# Walking Through Edits to an Antibody Against a DUF3892 Domain-Containing Protein

The target is a DUF3892 domain-containing protein from Chloroflexota.

Target sequence: MGTKKLDGLVEAVRYGPDGDIVAVRMYERRGPTYSDSKIISREELVKRLKKGQTIVAGERKMYLASTFQVRFPIRLAGEKGREKLVTTQETPPPHDQLDGVPVF

Starting antibody, heavy-chain and light-chain variable domains: VH: EVKLEESGGGLVQPGGSLKLSCAASGFTDSIDFMSWVRQTPDKRLELVAATWSDGDDPYYPDSVKGRFTISRDRAKNTLYLQMSSLKSEDTAMYYCTRYLIGSPRLEEYWGQGTLVTVSA VL: DIVMTQSQKFMSTSVGDRVTVTCKASQNINYYLAWYQQKPGQSPKGLIYSASNRYSGVPDRFIGSGSGTDFTLTISNVQSGDLAEYFCQQRYNILLTFGAGTKLELK

Backbone model:
């Protein structure tokens, strides 16, 4: 368990009116391979991060076998009960913010 | 200055159609959430359509699903609501709304509304 | 659908008072609750988002609180300009739903 395995890769994000994420489109690790992309709710994403999963923002390179362009880890920041989903922001924003991730 | 202006409301018979427009000005390129909200004569507020700036997967409540269509013209920065099979209960003031999501500060804008009256 | 209930349709108050408007959600909506103010002849104006965050330009006497299913908007030191109708709205899911409103009137 000491190595950083990629459990998921978020390629796109959908925000709600309060600026928080409502859903992400991400690939999931299934043993040695990854699934097709699927829609994951904010609640499920937070749950997976709290279980210690390594989930990153990036893109899949479809013409290169098993290749992801990883940009940033996705993490929880801020007060318990009001954590925000962020990438590299040093100051927690007032709402979720995955910089550089396309909206779908 | 940022402004939203609705138009296209009017008097229409049941079964009729109208197309509402919401012109936005003062906006720069942004990622935002957009919607149409109506207020009926009893002052109740109801979402009738929503979409993201990309126009993916528009959303409708059951009360209007299949009758209303939200769409967008990016070049004109204009949001539309196509309404068909109109009923008397669709009589309301129709507002467009826009939330700037890519901004470091959440911003919310409402237009002044356009009145739709469905009456025999 | 998530039903938002504002149990009081009318509330009477006086300038300088404190009033509390309540809103109850039919399910847990975390903190995804907004408050709107609407004056006669005007469109709704956002006051609070995410239960307790004031929009820019909203006086600090407007205090939103709550989480889960029970939410309040407290207006301290009521001014005559606060006499309006107040609506709550859930933003937990994209099918945004509103309470029926609470009209604040001067005694």
């Amino acid at each position: 368990m000491g190595t950083k395995k990629l459990d998921g890769l978020v390629e796109a994000v959908r925000y709600g009116p309060d600026g928080d994420i409502v859903a992400v489109r991400m690939y999931e690790r299934r043993g040695p391979t990854y699934s097709d992309s699927k829609i994951i709710s904010r609640e499920e994403l937070v749950k997976r991060l709290k279980k210690g999963q390594t989930i990153v923002a990036g893109e899949r390179k479809m013409y290169l076998a098993s290749t992801f362009q990883v940009r940033f880890p996705i993490r929880l920041a801020g007060e318990k009960g009001r954590e925000k989903l962020v990438t590299t922001q040093e100051t927690p924003p007032p709402h979720d913010q995955l910089d550089g991730v396309p909206v779908f | 200055e940022v402004k939203l202006e609705e138009s296209g409301g009017g008097l229409v018979q049941p079964g009729g159609s109208l197309k509402l427009s919401c012109a936005a000005s003062g906006f720069t390129d942004s990622i935002d959430f957009m919607s149409w909200v109506r207020q009926t004569p009893d002052k109740r507020l109801e979402l009738v359509a929503a979409t993201w700036s990309d126009g993916d997967d528009p959303y409708y409540p059951d009360s209007v699903k299949g009758r209303f269509t939200i769409s967008r013209d990016r070049a004109k920065n204009t949001l539309y609501l196509q309404m068909s099979s109109l009923k008397s209960e669709d009589t309301a003031m129709y507002y467009c709304t826009r939330y700037l999501i890519g901004s470091p500060r959440l911003e919310e804008y409402w237009g002044q509304g356009t009145l739709v009256t469905v009456s025999a | 659908d998530i039903v938002m209930t504002q149990s009081q349709k009318f509330m009477s108050t006086s300038v300088g008072d404190r009033v509390t408007v309540t809103c109850k959600a039919s399910q847990n909506i975390n903190y995804y609750l907004a408050w709107y103010q609407q004056k006669p002849g005007q469109s709704p104006k956002g006051l609070i988002y995410s239960a307790s965050n004031r929009y820019s330009g909203v006086p600090d006497r407007f205090i939103g609180s709550g989480s889960g299913t029970d939410f309040t908007l407290t207006i301290s030191n009521v001014q005559s300009g606060d006499l309006a109708e107040y609506f709550c709205q859930q933003r937990y899911n994209i099918l945004l739903t509103f309470g029926a409103g609470t009209k604040l009137e001067l005694k």

Every structure and every effect on binding described here is computed; none has been measured in an experiment.

## Step 1: heavy-chain Asp57→Glu, light-chain Tyr31→Gln and light-chain Asn53→Met

Each step edits the parent, meaning the best design so far; here that is the starting antibody. Residues are numbered in order along each chain.

Heavy-chain Asp57, in CDR-H2, forms a salt bridge with target Arg14. Light-chain Tyr31, in CDR-L1, hydrogen-bonds target Asp20 and Lys84 and packs against Arg82. Light-chain Asn53, in CDR-L2, only grazes Arg82.

If these three edits are made together, binding to the target is predicted to be much poorer, so the parent stays. The model cannot place any of the three new side chains reliably. One possible factor is that Gln31 lacks the aromatic ring that Tyr31 lays against Arg82, but the edits are not tested separately here, so none can be blamed.

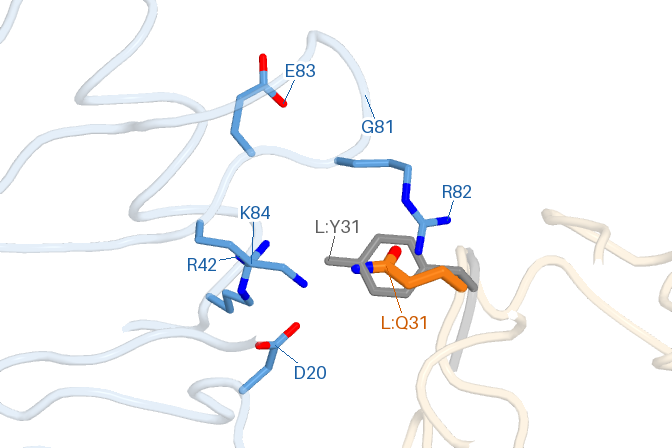
Light-chain Tyr31→Gln near target Asp20, Arg82 and Lys84, with the old side chain in gray, the new one in orange and the target's residues in blue. The close-ups each come from a single predicted structure, whose polar contacts are dashed; only those that persist from model to model count as bonds in the text.

## Step 2: light-chain Arg91→Gln

Light-chain Arg91 sits in CDR-L3. It packs against target Pro17 and Asp18 and forms a salt bridge with Asp18.

Note on Arg91→Gln: predicted binding goes down, and the parent is kept. There is no dependable placement for Gln91, so its contacts cannot be read. The likely reason is charge: glutamine is neutral and cannot form a salt bridge with the acidic Asp18.

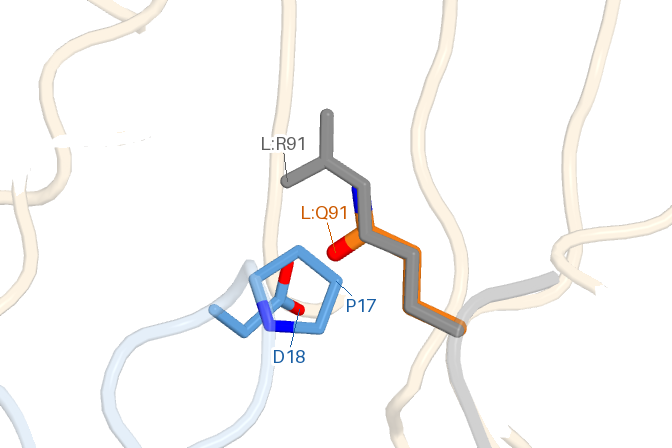
Light-chain Arg91→Gln beside target Pro17 and Asp18, with the variant laid onto the earlier design's pose.

## Step 3: heavy-chain Asp57→Gln

This edit returns to heavy-chain Asp57 and its salt bridge with target Arg14, now changing nothing else.

The verdict on Asp57→Gln is essentially unchanged predicted binding, and the parent carries on. Gln57 gives up the salt bridge, though its backbone hydrogen-bonds Arg14. Elsewhere, light-chain Tyr92 gains a hydrogen bond and packing with target Glu43, while the backbone of light-chain Ser50 loses its hydrogen bond to Arg82. The new contacts may roughly offset the lost charge pairing.

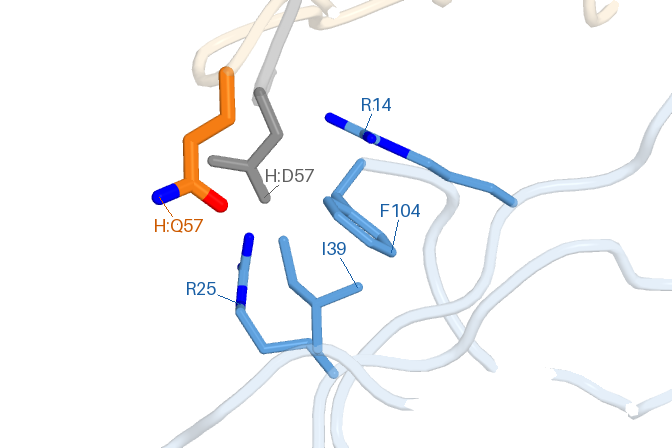
Heavy-chain Asp57→Gln near target Arg14 and Phe104, with the old binder laid onto the new pose.

## Step 4: heavy-chain Tyr99→Leu, light-chain Ser50→Lys and light-chain Leu96→Lys

Heavy-chain Tyr99, in CDR-H3, and light-chain Leu96, in CDR-L3, both pack against target Pro17. Light-chain Ser50, in CDR-L2, hydrogen-bonds Asp18 through its side chain and its backbone, and its backbone also bonds Arg82.

For this trio, the predicted change in affinity is a large loss, and the parent remains in place. None of the three replacements has a trustworthy position in the model. Lys50 brings a positive charge close to Arg82, which may repel it, but the result belongs to the group and cannot be divided among its members.

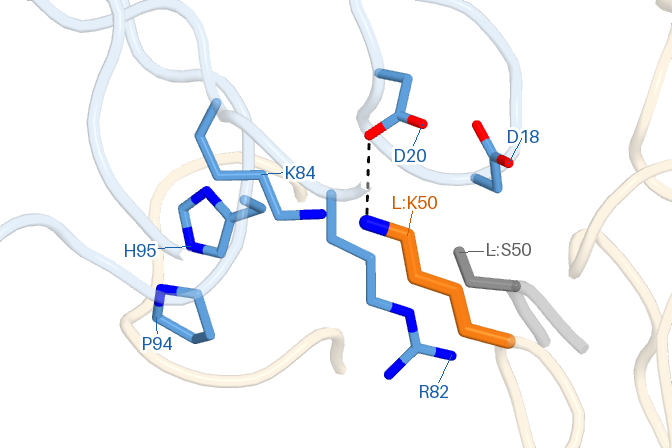
Light-chain Ser50→Lys among target Asp18, Arg82, Lys84 and His95.

## Step 5: heavy-chain Tyr99→Asn

Here heavy-chain Tyr99, which packs its large aromatic side chain against target Pro17, is edited alone.

If Tyr99→Asn is made, binding to the target is predicted to be much better, and the edited design becomes the parent. Asn99 still packs against Pro17. Around it, heavy-chain Trp52 picks up packing on Val22 but loses its hydrogen bond to the backbone of Tyr15, and heavy-chain Leu106 now also packs on Gly19. A plausible reading is that a smaller, polar side chain suits this spot better than a bulky ring.

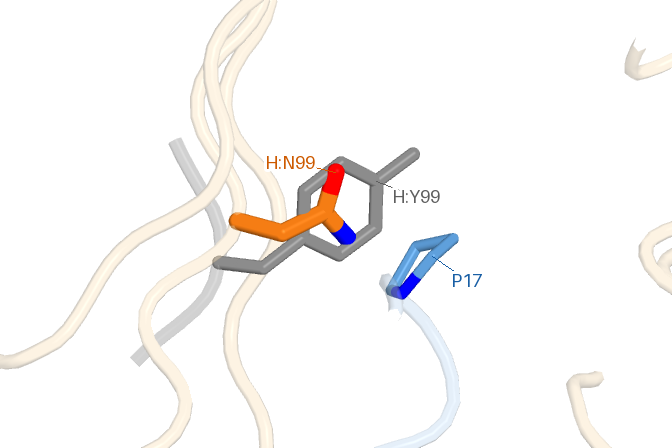
Heavy-chain Tyr99→Asn against target Pro17.

## Step 6: light-chain Ser50→Arg

In the current parent, light-chain Ser50 hydrogen-bonds target Asp18 through both side chain and backbone.

Note on Ser50→Arg: predicted binding goes down, so the edit is dropped. Arg50 keeps a backbone hydrogen bond to Asp18, adds a side-chain bond to Asp18's backbone, and packs on Asp18 and His95. Meanwhile, light-chain Tyr49 loses its packing on Asp18. The extra contacts come with a probable cost: Arg50 lies close to Lys84, and the two positive charges should repel.

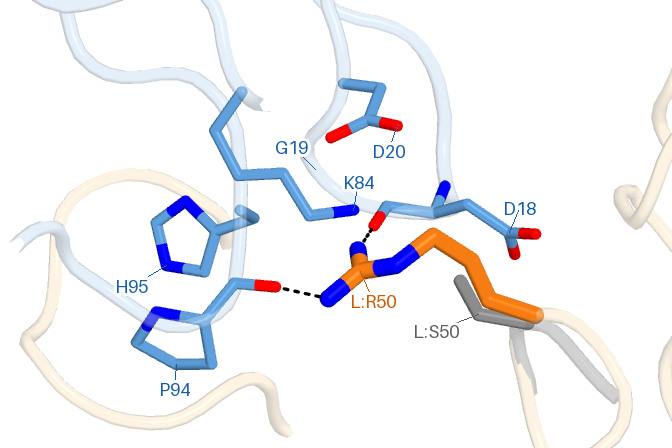
Light-chain Ser50→Arg near target Asp18, Lys84 and His95.

## Step 7: light-chain Arg91→Glu

Light-chain Arg91 still packs on target Pro17 and Asp18 and holds its salt bridge with Asp18. This edit reverses its charge.

The verdict on Arg91→Glu is strongly reduced predicted binding, and the parent is unchanged. Glu91 has no reliable placement. An acidic side chain facing the acidic Asp18 would be expected to repel it, which fits a larger drop than the one predicted for neutral glutamine, although that was tried in an earlier parent.

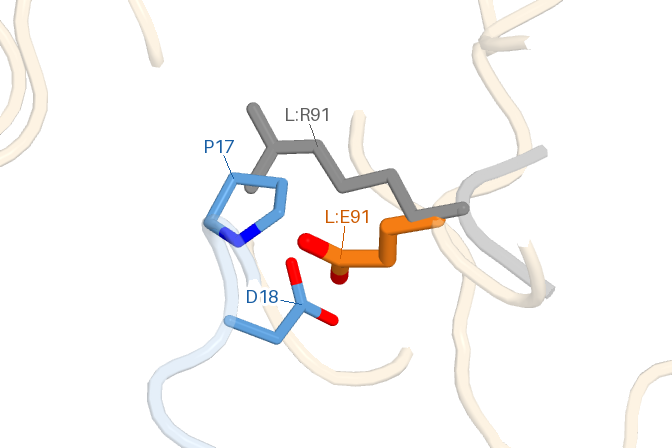
Light-chain Arg91→Glu beside target Pro17 and Asp18, with the variant laid onto the earlier design's pose.

## Step 8: heavy-chain Ile101→Phe

Heavy-chain Ile101, in CDR-H3, packs against target Tyr15.

For Ile101→Phe, the predicted change in affinity is a loss, and the parent stays. Yet Phe101 packs on more of the target: Tyr15, Gly16, Pro17 and Gly19. Light-chain Leu96 also gains packing on Pro17, while heavy-chain Trp52 loses Val22. The contacts do not explain this result; it is a reminder that touching more residues need not mean better predicted binding.

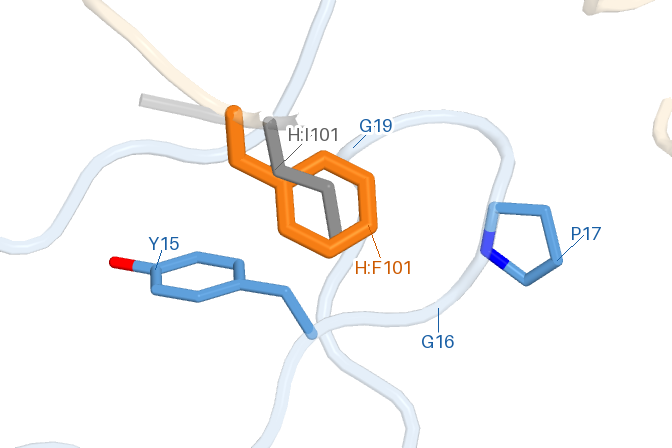
Heavy-chain Ile101→Phe with target Tyr15, Gly16, Pro17 and Gly19.

## Step 9: heavy-chain Asn99→Met

Heavy-chain Asn99, brought in at step 5, packs on target Pro17. Methionine is longer and nonpolar.

If Asn99→Met is made, binding to the target is predicted to be much poorer, and Asn99 is retained. The model offers no dependable position for Met99. The likely lesson is that a greasy side chain does not replace a compact, polar one here, even with a proline as its neighbor.

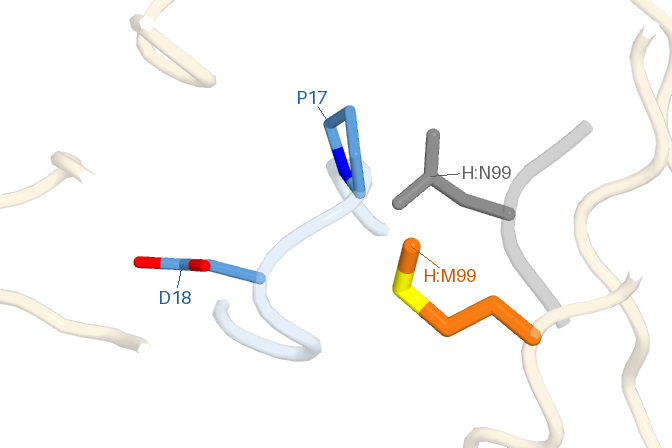
Heavy-chain Asn99→Met near target Pro17 and Asp18.

## Step 10: heavy-chain Asp54→Leu, heavy-chain Pro104→Gln and light-chain Ile94→Asp

Heavy-chain Asp54, in CDR-H2, forms a salt bridge with target Arg14 and packs on Phe104. Heavy-chain Pro104, in CDR-H3, makes slight contact with His95. Light-chain Ile94, in CDR-L3, has no steady contact with the target.

Note on this trio: predicted binding goes up, and all three edits enter the new parent. Leu54 packs on Val103 and Phe104, Gln104 brushes Pro94, and Asp94 still has no steady contact. Nearby, heavy-chain Ile31 gains Tyr15, Ser53 gains Val103 and Ile101 gains Gly19, while heavy-chain Trp52 loses Val22 and light-chain Tyr49 loses Asp18. Nonpolar Leu54 is a natural match for Val103 and Phe104, but the credit cannot be assigned to any single edit.

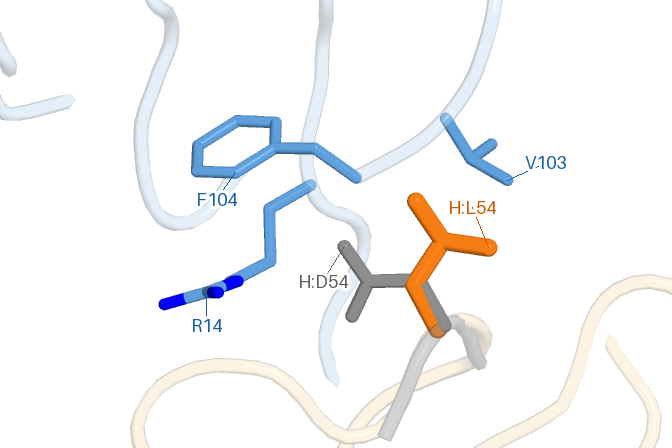
Heavy-chain Asp54→Leu near target Arg14, Val103 and Phe104.

## Step 11: heavy-chain Leu106→Val

Heavy-chain Leu106, in CDR-H3, packs on target Asp18, Gly19 and His95.

The verdict on Leu106→Val is improved predicted binding, and the edit is carried forward. Val106 makes only light contact with Pro17, Asp18, Gly19 and His95. Light-chain Tyr49 regains packing on Asp18, while light-chain Tyr32 loses its own packing there. With looser contact at the edited position and a trade nearby, the contacts give no clear reason for the gain; the smaller side chain may simply fit better.

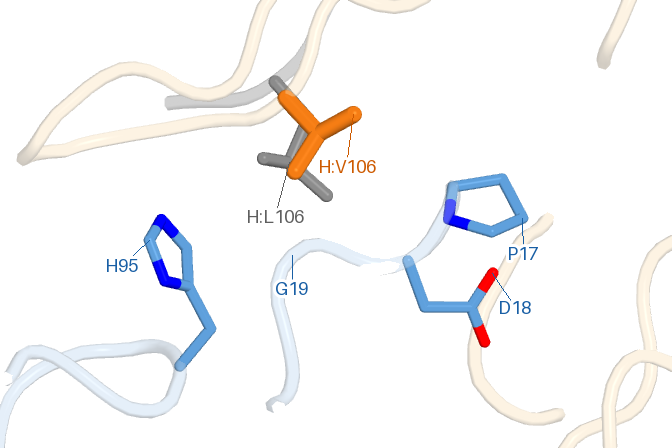
Heavy-chain Leu106→Val near target Pro17, Asp18, Gly19 and His95.

## Step 12: heavy-chain Phe33→Met

Heavy-chain Phe33, in CDR-H1, packs its aromatic ring on target Pro17.

For Phe33→Met, the predicted change in affinity is a large loss, and the parent keeps Phe33. Met33 still packs on Pro17, and heavy-chain Trp52 even gains a hydrogen bond to the backbone of Tyr15. What disappears is the ring, so aromatic packing against the proline probably matters here.

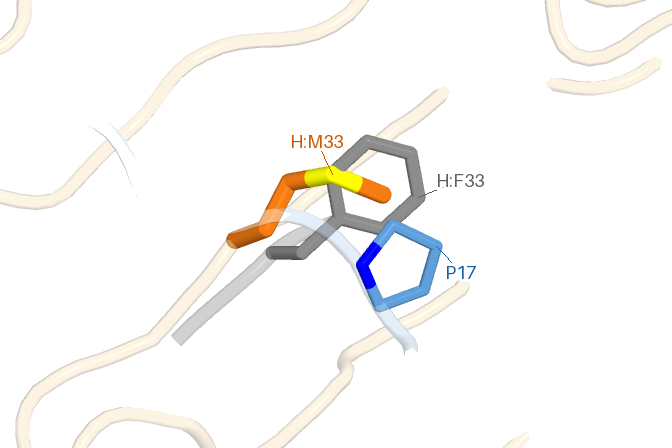
Heavy-chain Phe33→Met against target Pro17.

## Step 13: light-chain Tyr31→Asn

Light-chain Tyr31, edited alone this time, hydrogen-bonds target Asp20 and Lys84.

If Tyr31→Asn is made, binding to the target is predicted to be much poorer, so the parent stands. Asn31 cannot be placed with confidence. Asparagine is polar too, but it is much smaller than tyrosine and probably cannot replace its contacts with both partners.

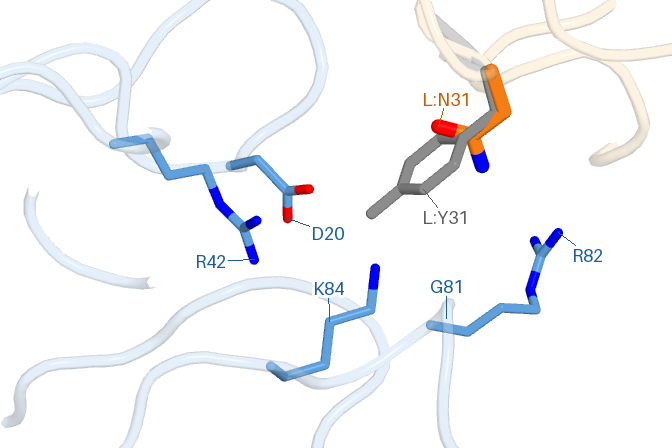
Light-chain Tyr31→Asn near target Asp20 and Lys84, with the variant laid onto the earlier design's pose.

## Step 14: heavy-chain Trp52→Gln

Heavy-chain Trp52, in CDR-H2, packs its broad aromatic side chain on target Arg14.

Note on Trp52→Gln: predicted binding goes down sharply, and the edit is rejected. Gln52 still packs on Arg14, and heavy-chain Phe33 gains Gly16. However, heavy-chain Ser53 loses Val103, Leu54 loses Phe104 and Ile101 loses Tyr15. The large aromatic side chain probably helps to support this neighborhood as well as to cover Arg14.

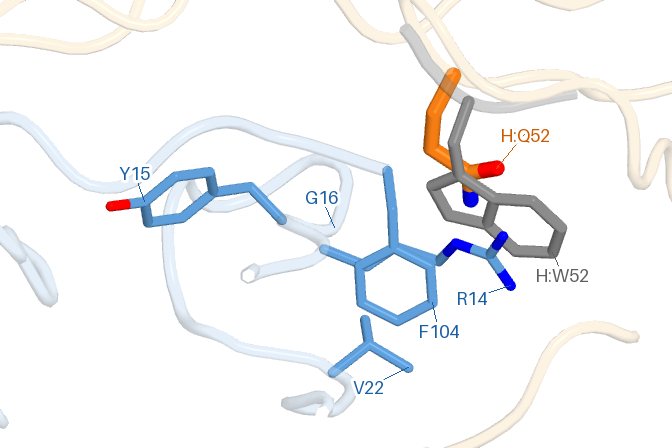
Heavy-chain Trp52→Gln near target Arg14, Tyr15 and Phe104.

## Step 15: light-chain Tyr32→Phe

Light-chain Tyr32, in CDR-L1, hydrogen-bonds target Asp20 and packs on it. Phenylalanine keeps the ring but drops the hydroxyl.

The verdict on Tyr32→Phe is reduced predicted binding, and the parent is kept. Phe32 packs on Asp20 and Arg42 but has no hydrogen bond to Asp20. Light-chain Tyr31 also loses its bond to Asp20, and Ser50 loses both of its bonds to Asp18. The missing hydroxyl is the likely root of the loss, since the ring itself remains.

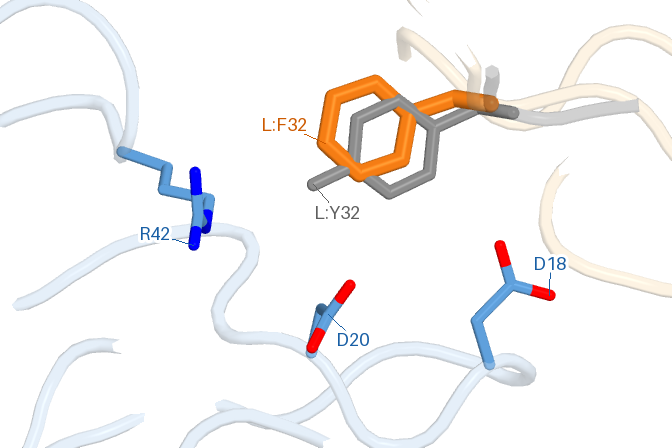
Light-chain Tyr32→Phe near target Asp18, Asp20 and Arg42.

## Step 16: heavy-chain Gln104→Glu

Heavy-chain Gln104, in CDR-H3, lightly touches target Pro94. Glutamate is similar in size but negatively charged.

For Gln104→Glu, predicted affinity is at parity, and the parent keeps Gln104. Glu104 makes the same light contact with Pro94. With so little contact, and an uncharged neighbor, the added charge probably has little to act on.

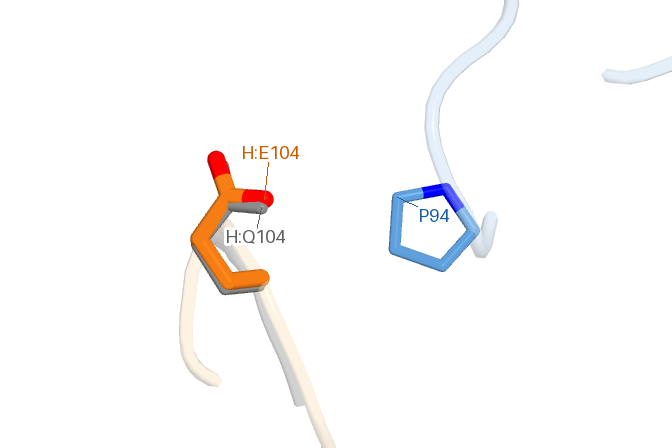
Heavy-chain Gln104→Glu beside target Pro94.

## The best design

The best design is the parent that emerges from step 11. It carries heavy-chain Asp54→Leu, Tyr99→Asn, Pro104→Gln and Leu106→Val, plus light-chain Ile94→Asp, and its predicted binding is far better than that of the starting antibody.

Final antibody, heavy-chain and light-chain variable domains: VH: EVKLEESGGGLVQPGGSLKLSCAASGFTDSIDFMSWVRQTPDKRLELVAATWSLGDDPYYPDSVKGRFTISRDRAKNTLYLQMSSLKSEDTAMYYCTRNLIGSQRVEEYWGQGTLVTVSA VL: DIVMTQSQKFMSTSVGDRVTVTCKASQNINYYLAWYQQKPGQSPKGLIYSASNRYSGVPDRFIGSGSGTDFTLTISNVQSGDLAEYFCQQRYNDLLTFGAGTKLELK

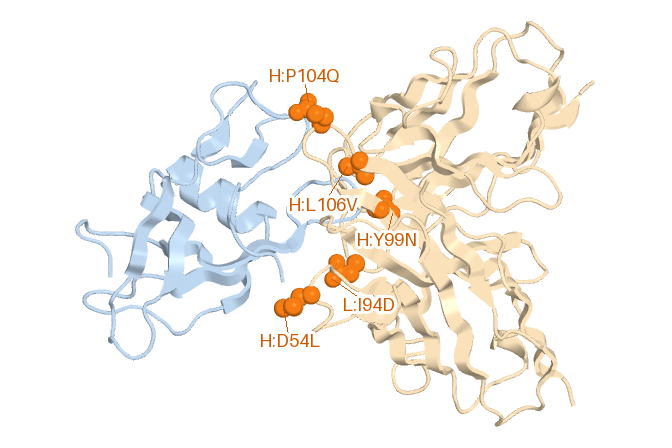
The whole final complex, with the target in pale blue, the binder in pale orange and the side chains that differ from the start as orange spheres.

## What this target wants from a binder

The predictions favor a positive charge facing target Asp18. Light-chain Arg91 supplies it; neutral glutamine is predicted to be worse, and glutamate much worse. Positive charge does not help everywhere, however. At light-chain position 50, near Lys84, small, polar serine is favored over arginine. Lysine there also fares badly, though only as part of a group.

Around Asp20, the predictions favor tyrosines at light-chain positions 31 and 32. At 32, the hydroxyl matters as well as the ring. At 31, avoid asparagine; glutamine is also doubtful, but was tried only alongside other edits.

On the heavy chain, keep the aromatic residues Phe33, against Pro17, and Trp52, against Arg14. Position 99 also meets Pro17 but favors compact, polar asparagine over tyrosine or methionine; leucine was tested only in a losing group. Isoleucine is favored over phenylalanine at 101, and valine over leucine at 106, although the contacts do not say why.

A nonpolar side chain at heavy-chain position 54 looks sensible beside Val103 and Phe104, but leucine arrived there with two other edits, so its own value remains open. Two positions seem forgiving: heavy-chain 57 accepts aspartate or glutamine, as judged in the starting antibody, and heavy-chain 104 accepts glutamine or glutamate. The predictions favor spending effort on the residues that meet Pro17, Asp18 and Asp20, and judging each edit by more than the number of contacts it adds.